# A Minibinder for a Streptomyces Pentapeptide Repeat Protein

The target is a pentapeptide repeat-containing protein from Streptomyces.

Target sequence: MTDRYVEAIKLLASDRTVERLGGIYALERIMRDSPKDHLTVVEVLASFIREHTLVATDEEEPLQSDHHPTEPVQAALTVLGRRPIAHEPFRIDLRGTDLRGADLKQARLDRVRLGSARLDGSDLTEARLEDAWLQETRLEGVWLDRAYLSAANLRAANLRGASLVDANLAQAKLIGTDLSTAHGCTTEQIQAAAVLDESTKLPAVE

Starting binder: KKKRKKKREKYEEKFDKIQRAFYKLLRLFADGGISTEEFFKLVKKYFKEEEKLEEEEEEEEEEEERERR

Structure prediction before any mutation:
Amino acid sequence: MTDRYVEAIKLLASDRTVERLGGIYALERIMRDSPKDHLTVVEVLASFIREHTLVATDEEEPLQSDHHPTEPVQAALTVLGRRPIAHEPFRIDLRGTDLRGADLKQARLDRVRLGSARLDGSDLTEARLEDAWLQETRLEGVWLDRAYLSAANLRAANLRGASLVDANLAQAKLIGTDLSTAHGCTTEQIQAAAVLDESTKLPAVE
Amino acid sequence: KKKRKKKREKYEEKFDKIQRAFYKLLRLFADGGISTEEFFKLVKKYFKEEEKLEEEEEEEEEEEERERR
Repeated sequence: MTDRYVEAIKLLASDRTVERLGGIYALERIMRDSPKDHLTVVEVLASFIREHTLVATDEEEPLQSDHHPTEPVQAALTVLGRRPIAHEPFRIDLRGTDLRGADLKQARLDRVRLGSARLDGSDLTEARLEDAWLQETRLEGVWLDRAYLSAANLRAANLRGASLVDANLAQAKLIGTDLSTAHGCTTEQIQAAAVLDESTKLPAVE
Repeated sequence: KKKRKKKREKYEEKFDKIQRAFYKLLRLFADGGISTEEFFKLVKKYFKEEEKLEEEEEEEEEEEERERR
């Protein structure tokens, strides 16, 4: 088993895309075959995503703000999002990562730490985000249709232009959250379900 | 509040420090600079530190929520 680890991590550390993809999928298989290795694989994949998605670097170089994850980063996100259910004594940490345009449909991201991350234009349709920490996260134009956001911490998050059709916001913390141009939910639905105050920017009456 | 923001920055700095150490560990392992046995010993240490810090932060969040009620 340790030889599989060595080979997978060497592939992941490569500069070549095809080798990185091979490493990511090898790590997924290790995680599924060996539950005792779950936490190590999860952290290796999270570390890879963090290393390759630094927000400040992307903002300094291109003028275009509309990015998609690289193929290896997207693969790592996909593998994390469909990982087996296991005990995770700490939150997966993706704070400050640039994940704009990511495909995260149906991803298991419950309890994940995404504070200050950029998720503009990403697809989180049916994602599980229960108890996720999303403070100050940029979520402009994101698809959150049918997403599970119960008890999520969205304090000061930017949800302008987000789609929230049938999203579950029960007990979500929306203090300071900008929902002013979000759609697919009414002010009444948000006020009935979520925790908010006068700093919360609510969508127009529908 | 300014006091709560400073507490959050404290925990962010501590997490960032632990995560940078994990990055260095990964690179060292990938380059062959430590044995597989050493790598997994240090991964265990990383998880213990991360778990402790997570528990401290969650306890403070829960206490702040109770105080707001």

All structures and binding effects here are computed predictions, not measurements.

## The end of helix 2 and the middle of helix 1

Problem: The starting binder has no reliable pose, so its Glu64 has no known partner. Is it predicted to bind better with E64F?

Solution: Yes, better. The model now places Phe64 against target Arg155, plausibly because a flat ring suits arginine's flat, charged tip. This variant becomes the parent sequence.

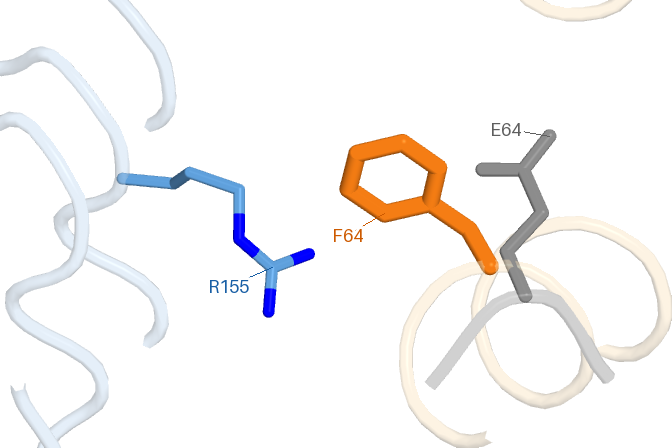
E64F beside target Arg155, with the old binder overlaid on the new pose: old side chain gray, new orange, target residues blue. The close-ups each come from a single predicted structure, whose polar contacts are dashed; only those that persist from model to model count as bonds in the text.

Problem: Binder Gln19 hydrogen-bonds to target Arg50 and Asp93, while Leu26 rests on target Val44. With Q19K/L26M, is predicted binding tightened or loosened?

Solution: Seemingly neither, so the parent sequence stays. Met26 keeps the Val44 contact. Lys19 forms a salt bridge with target Glu43 but sits near positive Arg50, and these effects may cancel.

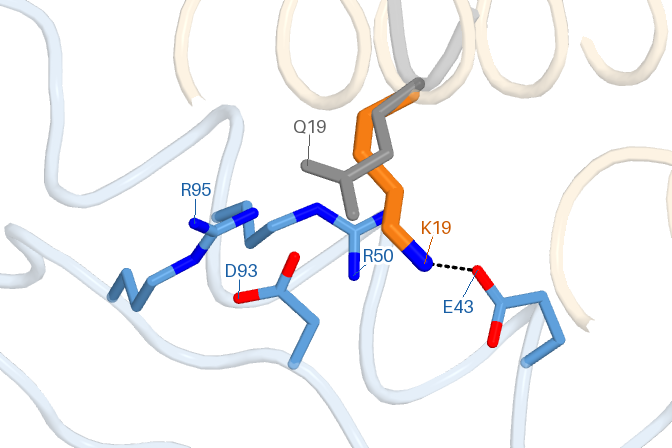
Q19K among target Glu43, Arg50, Asp93 and Arg95.

## The contacts along helix 2

Problem: Binder Phe39 touches target Ile9, and Glu65 pairs with target Lys173. Does F39E/E65D reduce predicted affinity?

Solution: Yes, the computed loss is large, and no dependable pose remains. A charge beside oily Ile9 may be costly, but the mutations are not tested separately.

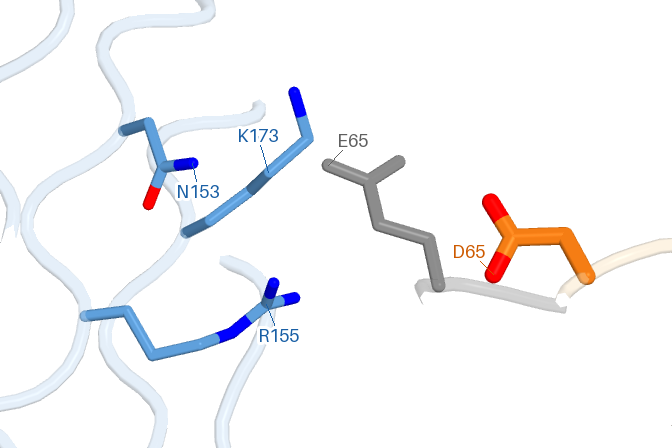
E65D overlaid on the earlier pose, near target Asn153, Arg155 and Lys173.

Problem: Binder Glu57 forms a salt bridge with target Arg113 and lies against Trp133. Should E57N be considered a predicted gain-of-binding variant?

Solution: No, it is expected to lose much of its binding, and the pose becomes uncertain. Asparagine, shorter and neutral, probably cannot replace the charge pair.

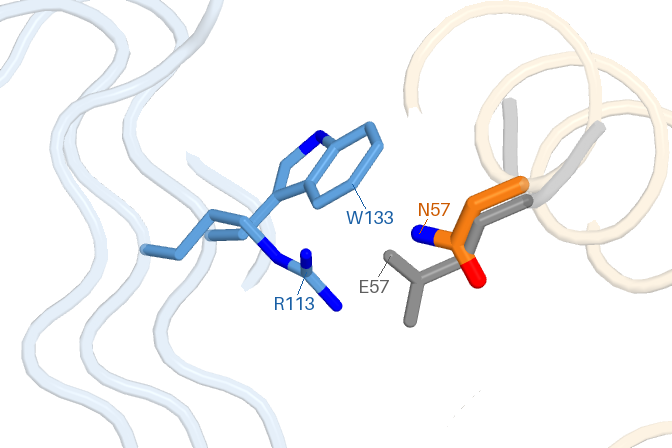
E57N near target Arg113 and Trp133.

Problem: Binder Phe64 leans on target Arg155. Is modelled binding better with F64M?

Solution: No, far worse in the model, with no settled pose. Methionine is hydrophobic but flexible, which suggests that the flat ring matters in this parent sequence.

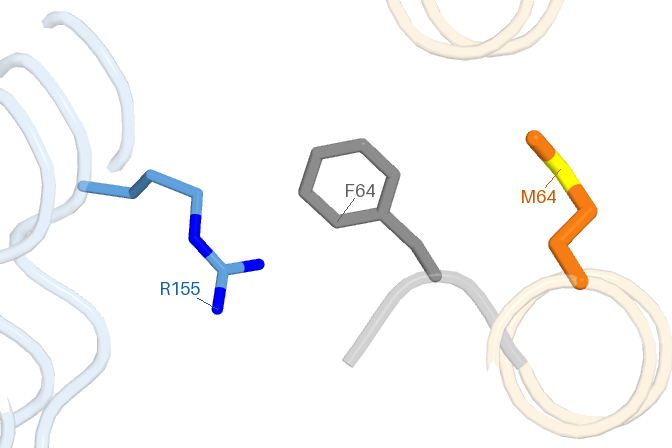
F64M overlaid on the earlier pose, beside target Arg155.

Problem: Binder Glu58 pairs with target Arg91 and touches Trp133, while Glu65 pairs with target Lys173. With E58Q/E65K, is predicted binding tightened or loosened?

Solution: Greatly loosened, by the look of it, and the model cannot place the binder reliably. Lys65 would face another lysine, so repulsion is a plausible cause, though neither mutation is isolated.

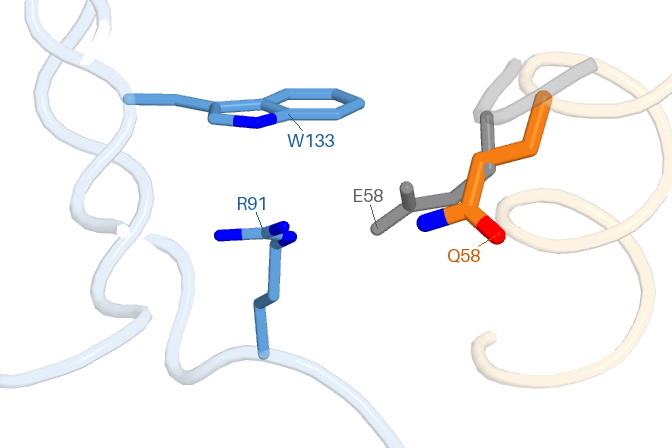
E58Q overlaid on the earlier pose, near target Arg91 and Trp133.

## The flanks of helix 1 and the first half of helix 2

Problem: Binder Arg27 only grazes target Ala13. Does R27K reduce predicted affinity?

Solution: Yes, computed affinity falls and the pose is no longer dependable. So faint a contact does not explain the loss.

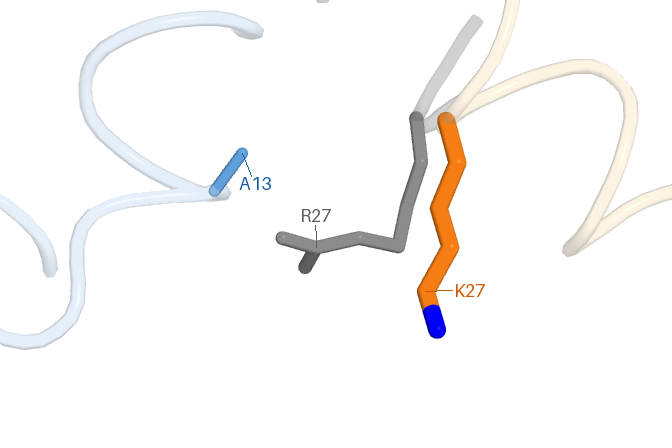
R27K near target Ala13.

Problem: Binder Glu12 brushes target Arg95, and Phe40 sits against target Tyr5 and Thr40. Should E12Y/F40I be considered a predicted gain-of-binding variant?

Solution: No, modelled binding drops sharply, leaving no clear pose. Removing the acid near Arg95, the ring near Tyr5, or both could be responsible.

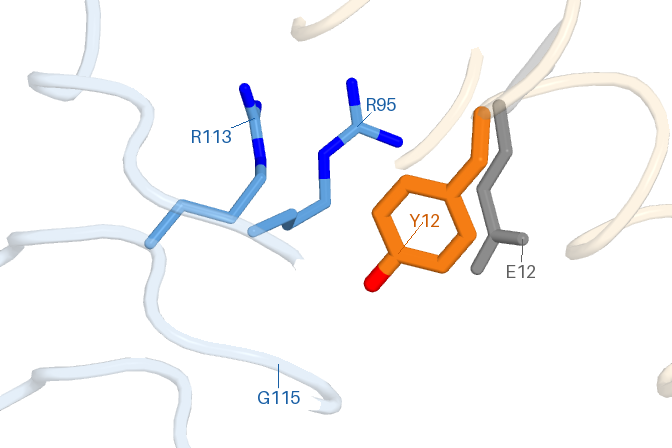
E12Y overlaid on the earlier pose, near target Arg95, Arg113 and Gly115.

Problem: Binder Tyr46 presses against target Glu43 and hydrogen-bonds to it. Is the binder predicted to bind better with Y46N?

Solution: Yes, far better in the model, and Y46N joins E64F in the parent sequence. Asn46 makes no lasting target contact. Instead, binder Glu12 meets target Arg95, Asp16 forms a salt bridge with that arginine, and Glu51 reaches target Pro89. Binder Phe15, Ala30 and Phe64 lose their contacts with target Arg95, Ile9 and Arg155, respectively. Removing the bulky ring may let the binder settle differently.

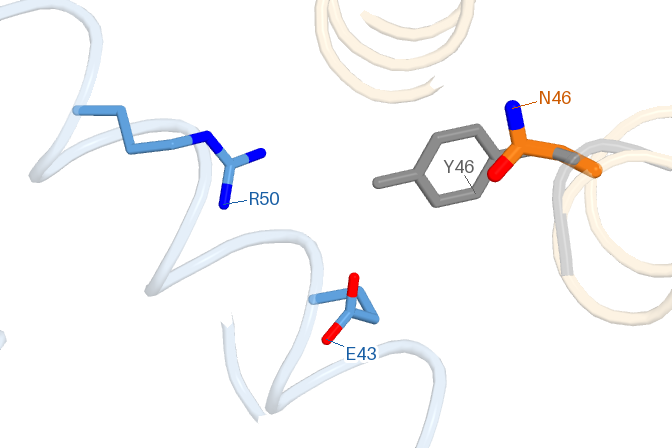
Y46N near target Glu43 and Arg50.

## The target's arginine cluster and helical face

Problem: Binder Glu58 still pairs with target Arg91 and touches Trp133. With E58L, is predicted binding tightened or loosened?

Solution: Seemingly neither, and the mutation is not kept. Leu58 gives up the salt bridge but stays against Trp133, so this charge appears dispensable.

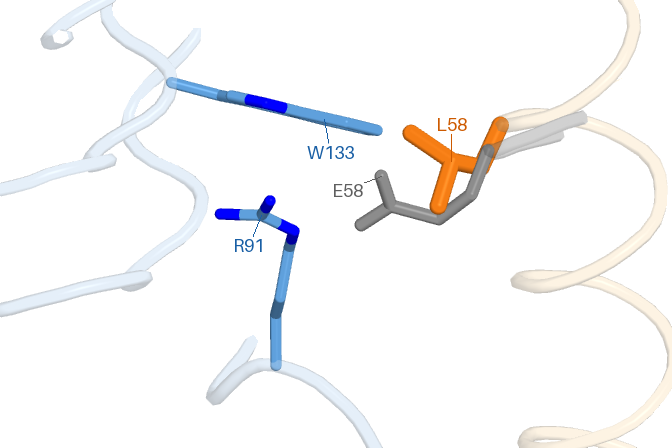
E58L beside target Arg91 and Trp133.

Problem: Binder Phe29 covers target Val6 and Ile9. Does F29W reduce predicted affinity?

Solution: Yes, the computed drop is large. Trp29 keeps both contacts and adds target Tyr5, while binder Glu65 meets target Lys173 and Phe39 leaves Ile9. The larger ring may crowd this patch, though the contacts do not establish that.

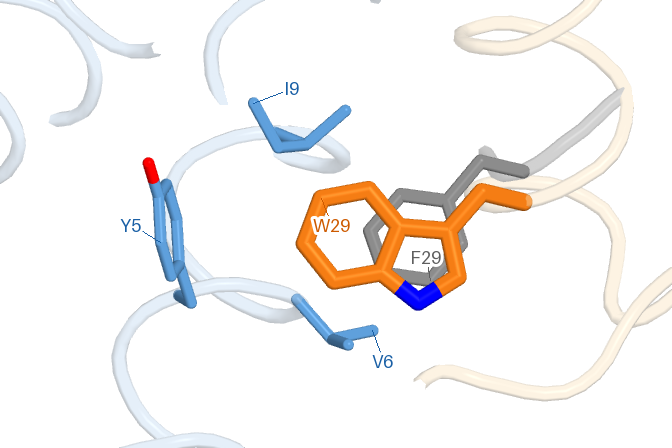
F29W against target Tyr5, Val6 and Ile9.

Problem: Binder Glu54 lies against target Phe90 and forms salt bridges with Arg91, Arg111 and Arg113. Should E54R be considered a predicted gain-of-binding variant?

Solution: No, expected binding suffers badly and the pose becomes unreliable. The likely reason is that a positive charge, repelled by the arginine cluster, replaces the acid that balanced it.

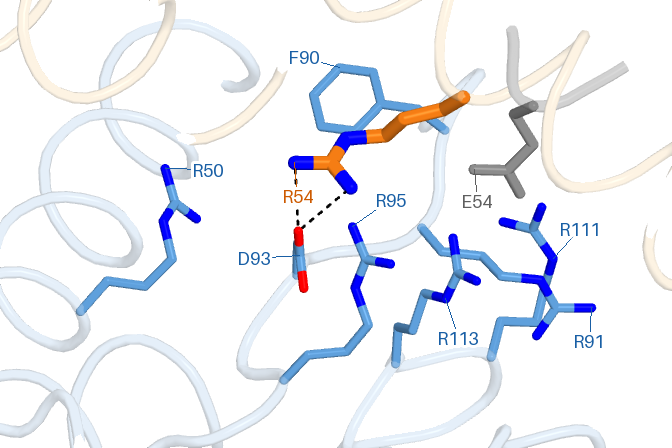
E54R near target Phe90, Arg91, Arg111 and Arg113.

Problem: Binder Phe22 nestles against target Glu43, Val44 and Ser47. Is modelled binding better with F22R?

Solution: No, far worse in the model, which finds no convincing pose. Arginine could in principle pair with Glu43, but burying a charge against Val44 probably costs more.

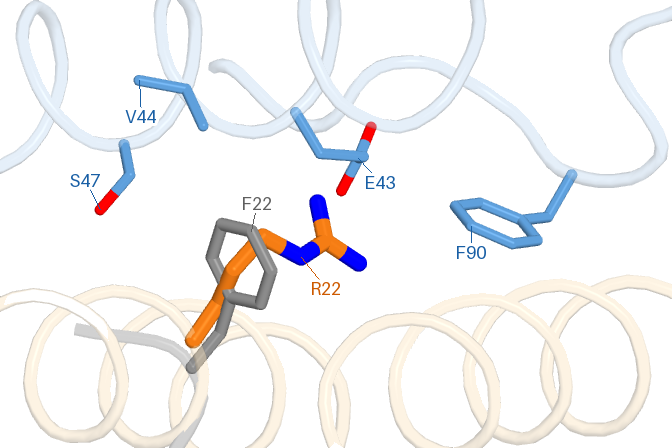
F22R overlaid on the earlier pose, near target Glu43, Val44, Ser47 and Phe90.

Problem: Binder Phe47 spans target Leu39, Thr40, Glu43 and Phe90. With F47L, is predicted binding tightened or loosened?

Solution: Much loosened, by the look of it. Leu47 loses only Thr40, which binder Val43 picks up. Leucine may suit this partly polar site poorly, but the contacts hardly explain so large a loss.

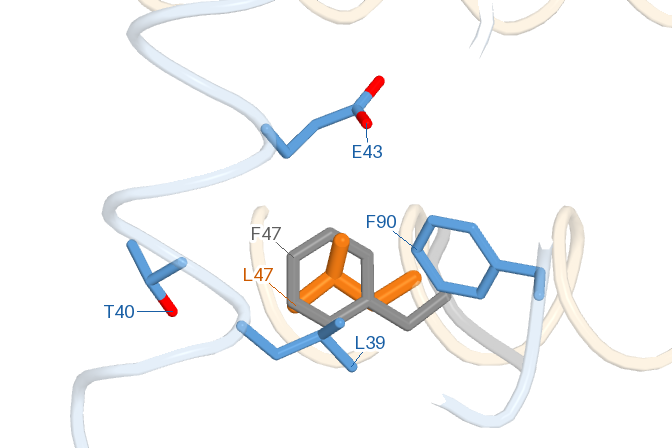
F47L among target Leu39, Thr40, Glu43 and Phe90.

## Hydrophobic and polar contacts on both helices

Problem: Binder Tyr23 rests on target Glu51, and Phe29 on target Val6 and Ile9. Does Y23A/F29L reduce predicted affinity?

Solution: No, it raises computed affinity, and both mutations enter the parent sequence. Ala23 just skims target Ser47 and Glu51, and Leu29 keeps only Val6. Binder Glu65 meets Lys173 and Phe39 leaves Ile9, but F29W does this too, so those shifts explain little. Less bulk may allow a closer fit, though neither mutation can be credited alone.

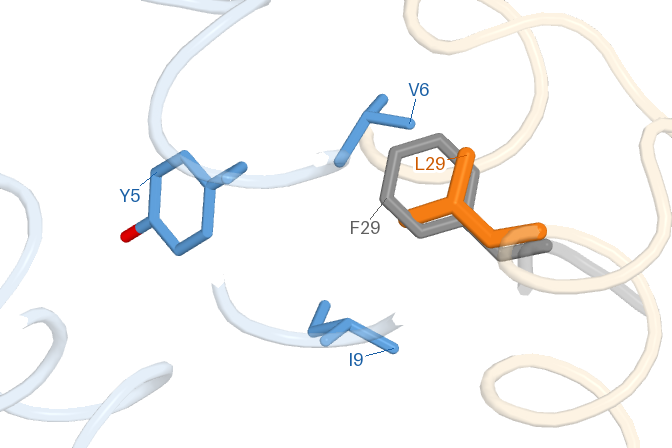
F29L near target Tyr5, Val6 and Ile9.

Problem: Binder Gln19 touches target Arg50 and hydrogen-bonds to Asp93, while Phe47 spans target Leu39, Thr40, Glu43 and Phe90. Should Q19N/F47N be considered a predicted gain-of-binding variant?

Solution: No, the modelled effect is neutral, and neither mutation is kept. Asn19 retains both partners. Asn47 touches Phe90 and hydrogen-bonds to Glu43, while binder Phe40 reaches target Thr40. That hydrogen bond, impossible for leucine, may offset the lost ring, although the surrounding sequence also differs from the F47L variant.

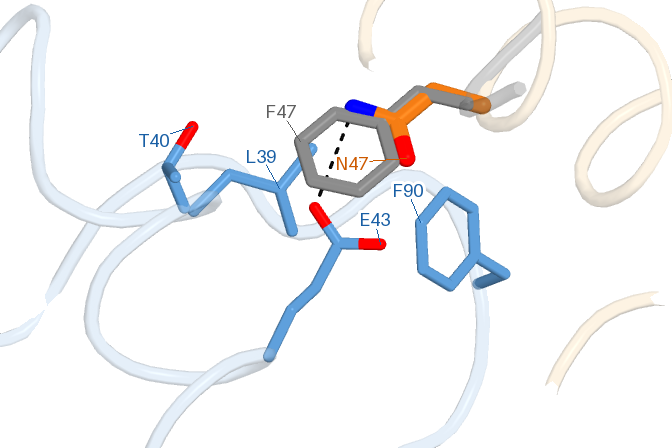
F47N among target Leu39, Thr40, Glu43 and Phe90.

Problem: Binder Glu58 pairs with target Arg91 and touches Trp133, while Glu65 pairs with target Arg155 and touches Lys173. Is predicted binding better with E58Q/E65D?

Solution: No, about the same in the model, so the parent sequence stands. Gln58 hydrogen-bonds to Arg91, and Asp65 forms a salt bridge with Lys173. This tolerance points to F39E and E65K as the culprits in the earlier pairs, although those had a different parent sequence.

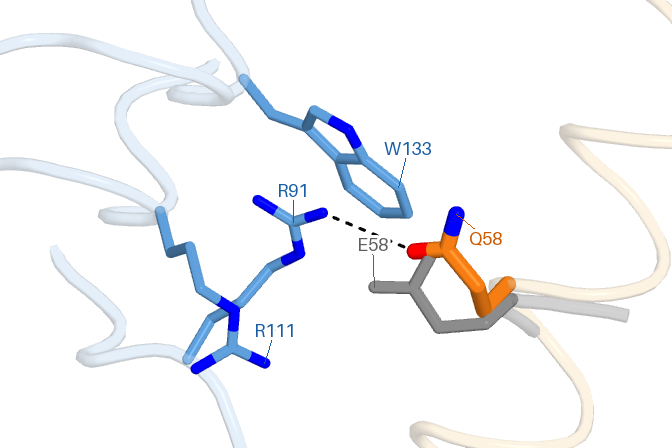
E58Q near target Arg91, Arg111 and Trp133.

## What this target wants from a binder

The best design carries Y23A/F29L/Y46N/E64F. It has a confidently modelled interface and is predicted to bind far better than the starting binder.

Final binder: KKKRKKKREKYEEKFDKIQRAFAKLLRLLADGGISTEEFFKLVKKNFKEEEKLEEEEEEEEEEFERERR

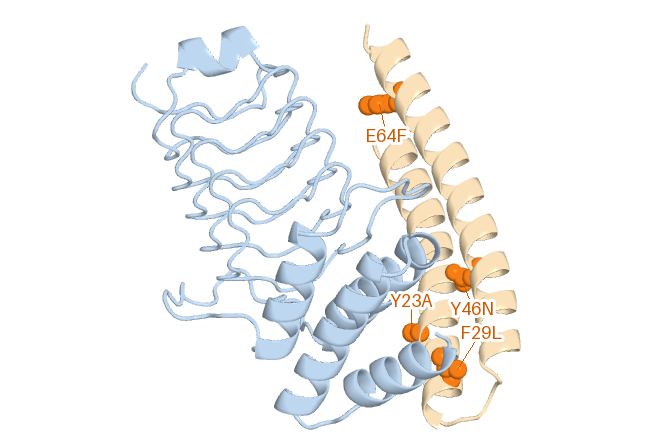
The final complex, with the target pale blue, the binder pale orange and the side chains that differ from the start as orange spheres.

The predictions favor acids facing the target's positive loops: binder Glu54 at the Arg91, Arg111 and Arg113 cluster, Glu57 at Arg113, Asp16 at Arg95, and an acid at 65 near Arg155 and Lys173. Binder position 58 is forgiving, accepting leucine or glutamine. A ring is favored at 64, which again lies against target Arg155 in the final model.

On the target's helices, the predictions favor hydrophobic side chains of fitting size: binder Phe22 and Leu26 on Val44, Leu29 on Val6, and Phe40 on Tyr5. Binder position 47, beside target Glu43 and Phe90, suits phenylalanine or possibly asparagine, but not leucine.

The models argue against positive charge at binder positions 22 and 54, and probably against lysine at 65 or an acid at 39. They also disfavor tryptophan at 29 and, for unclear reasons, lysine at 27. Finally, a contact is not always an asset: the predictions prefer a small Asn46 that stays off the target to a tyrosine that hydrogen-bonds to it.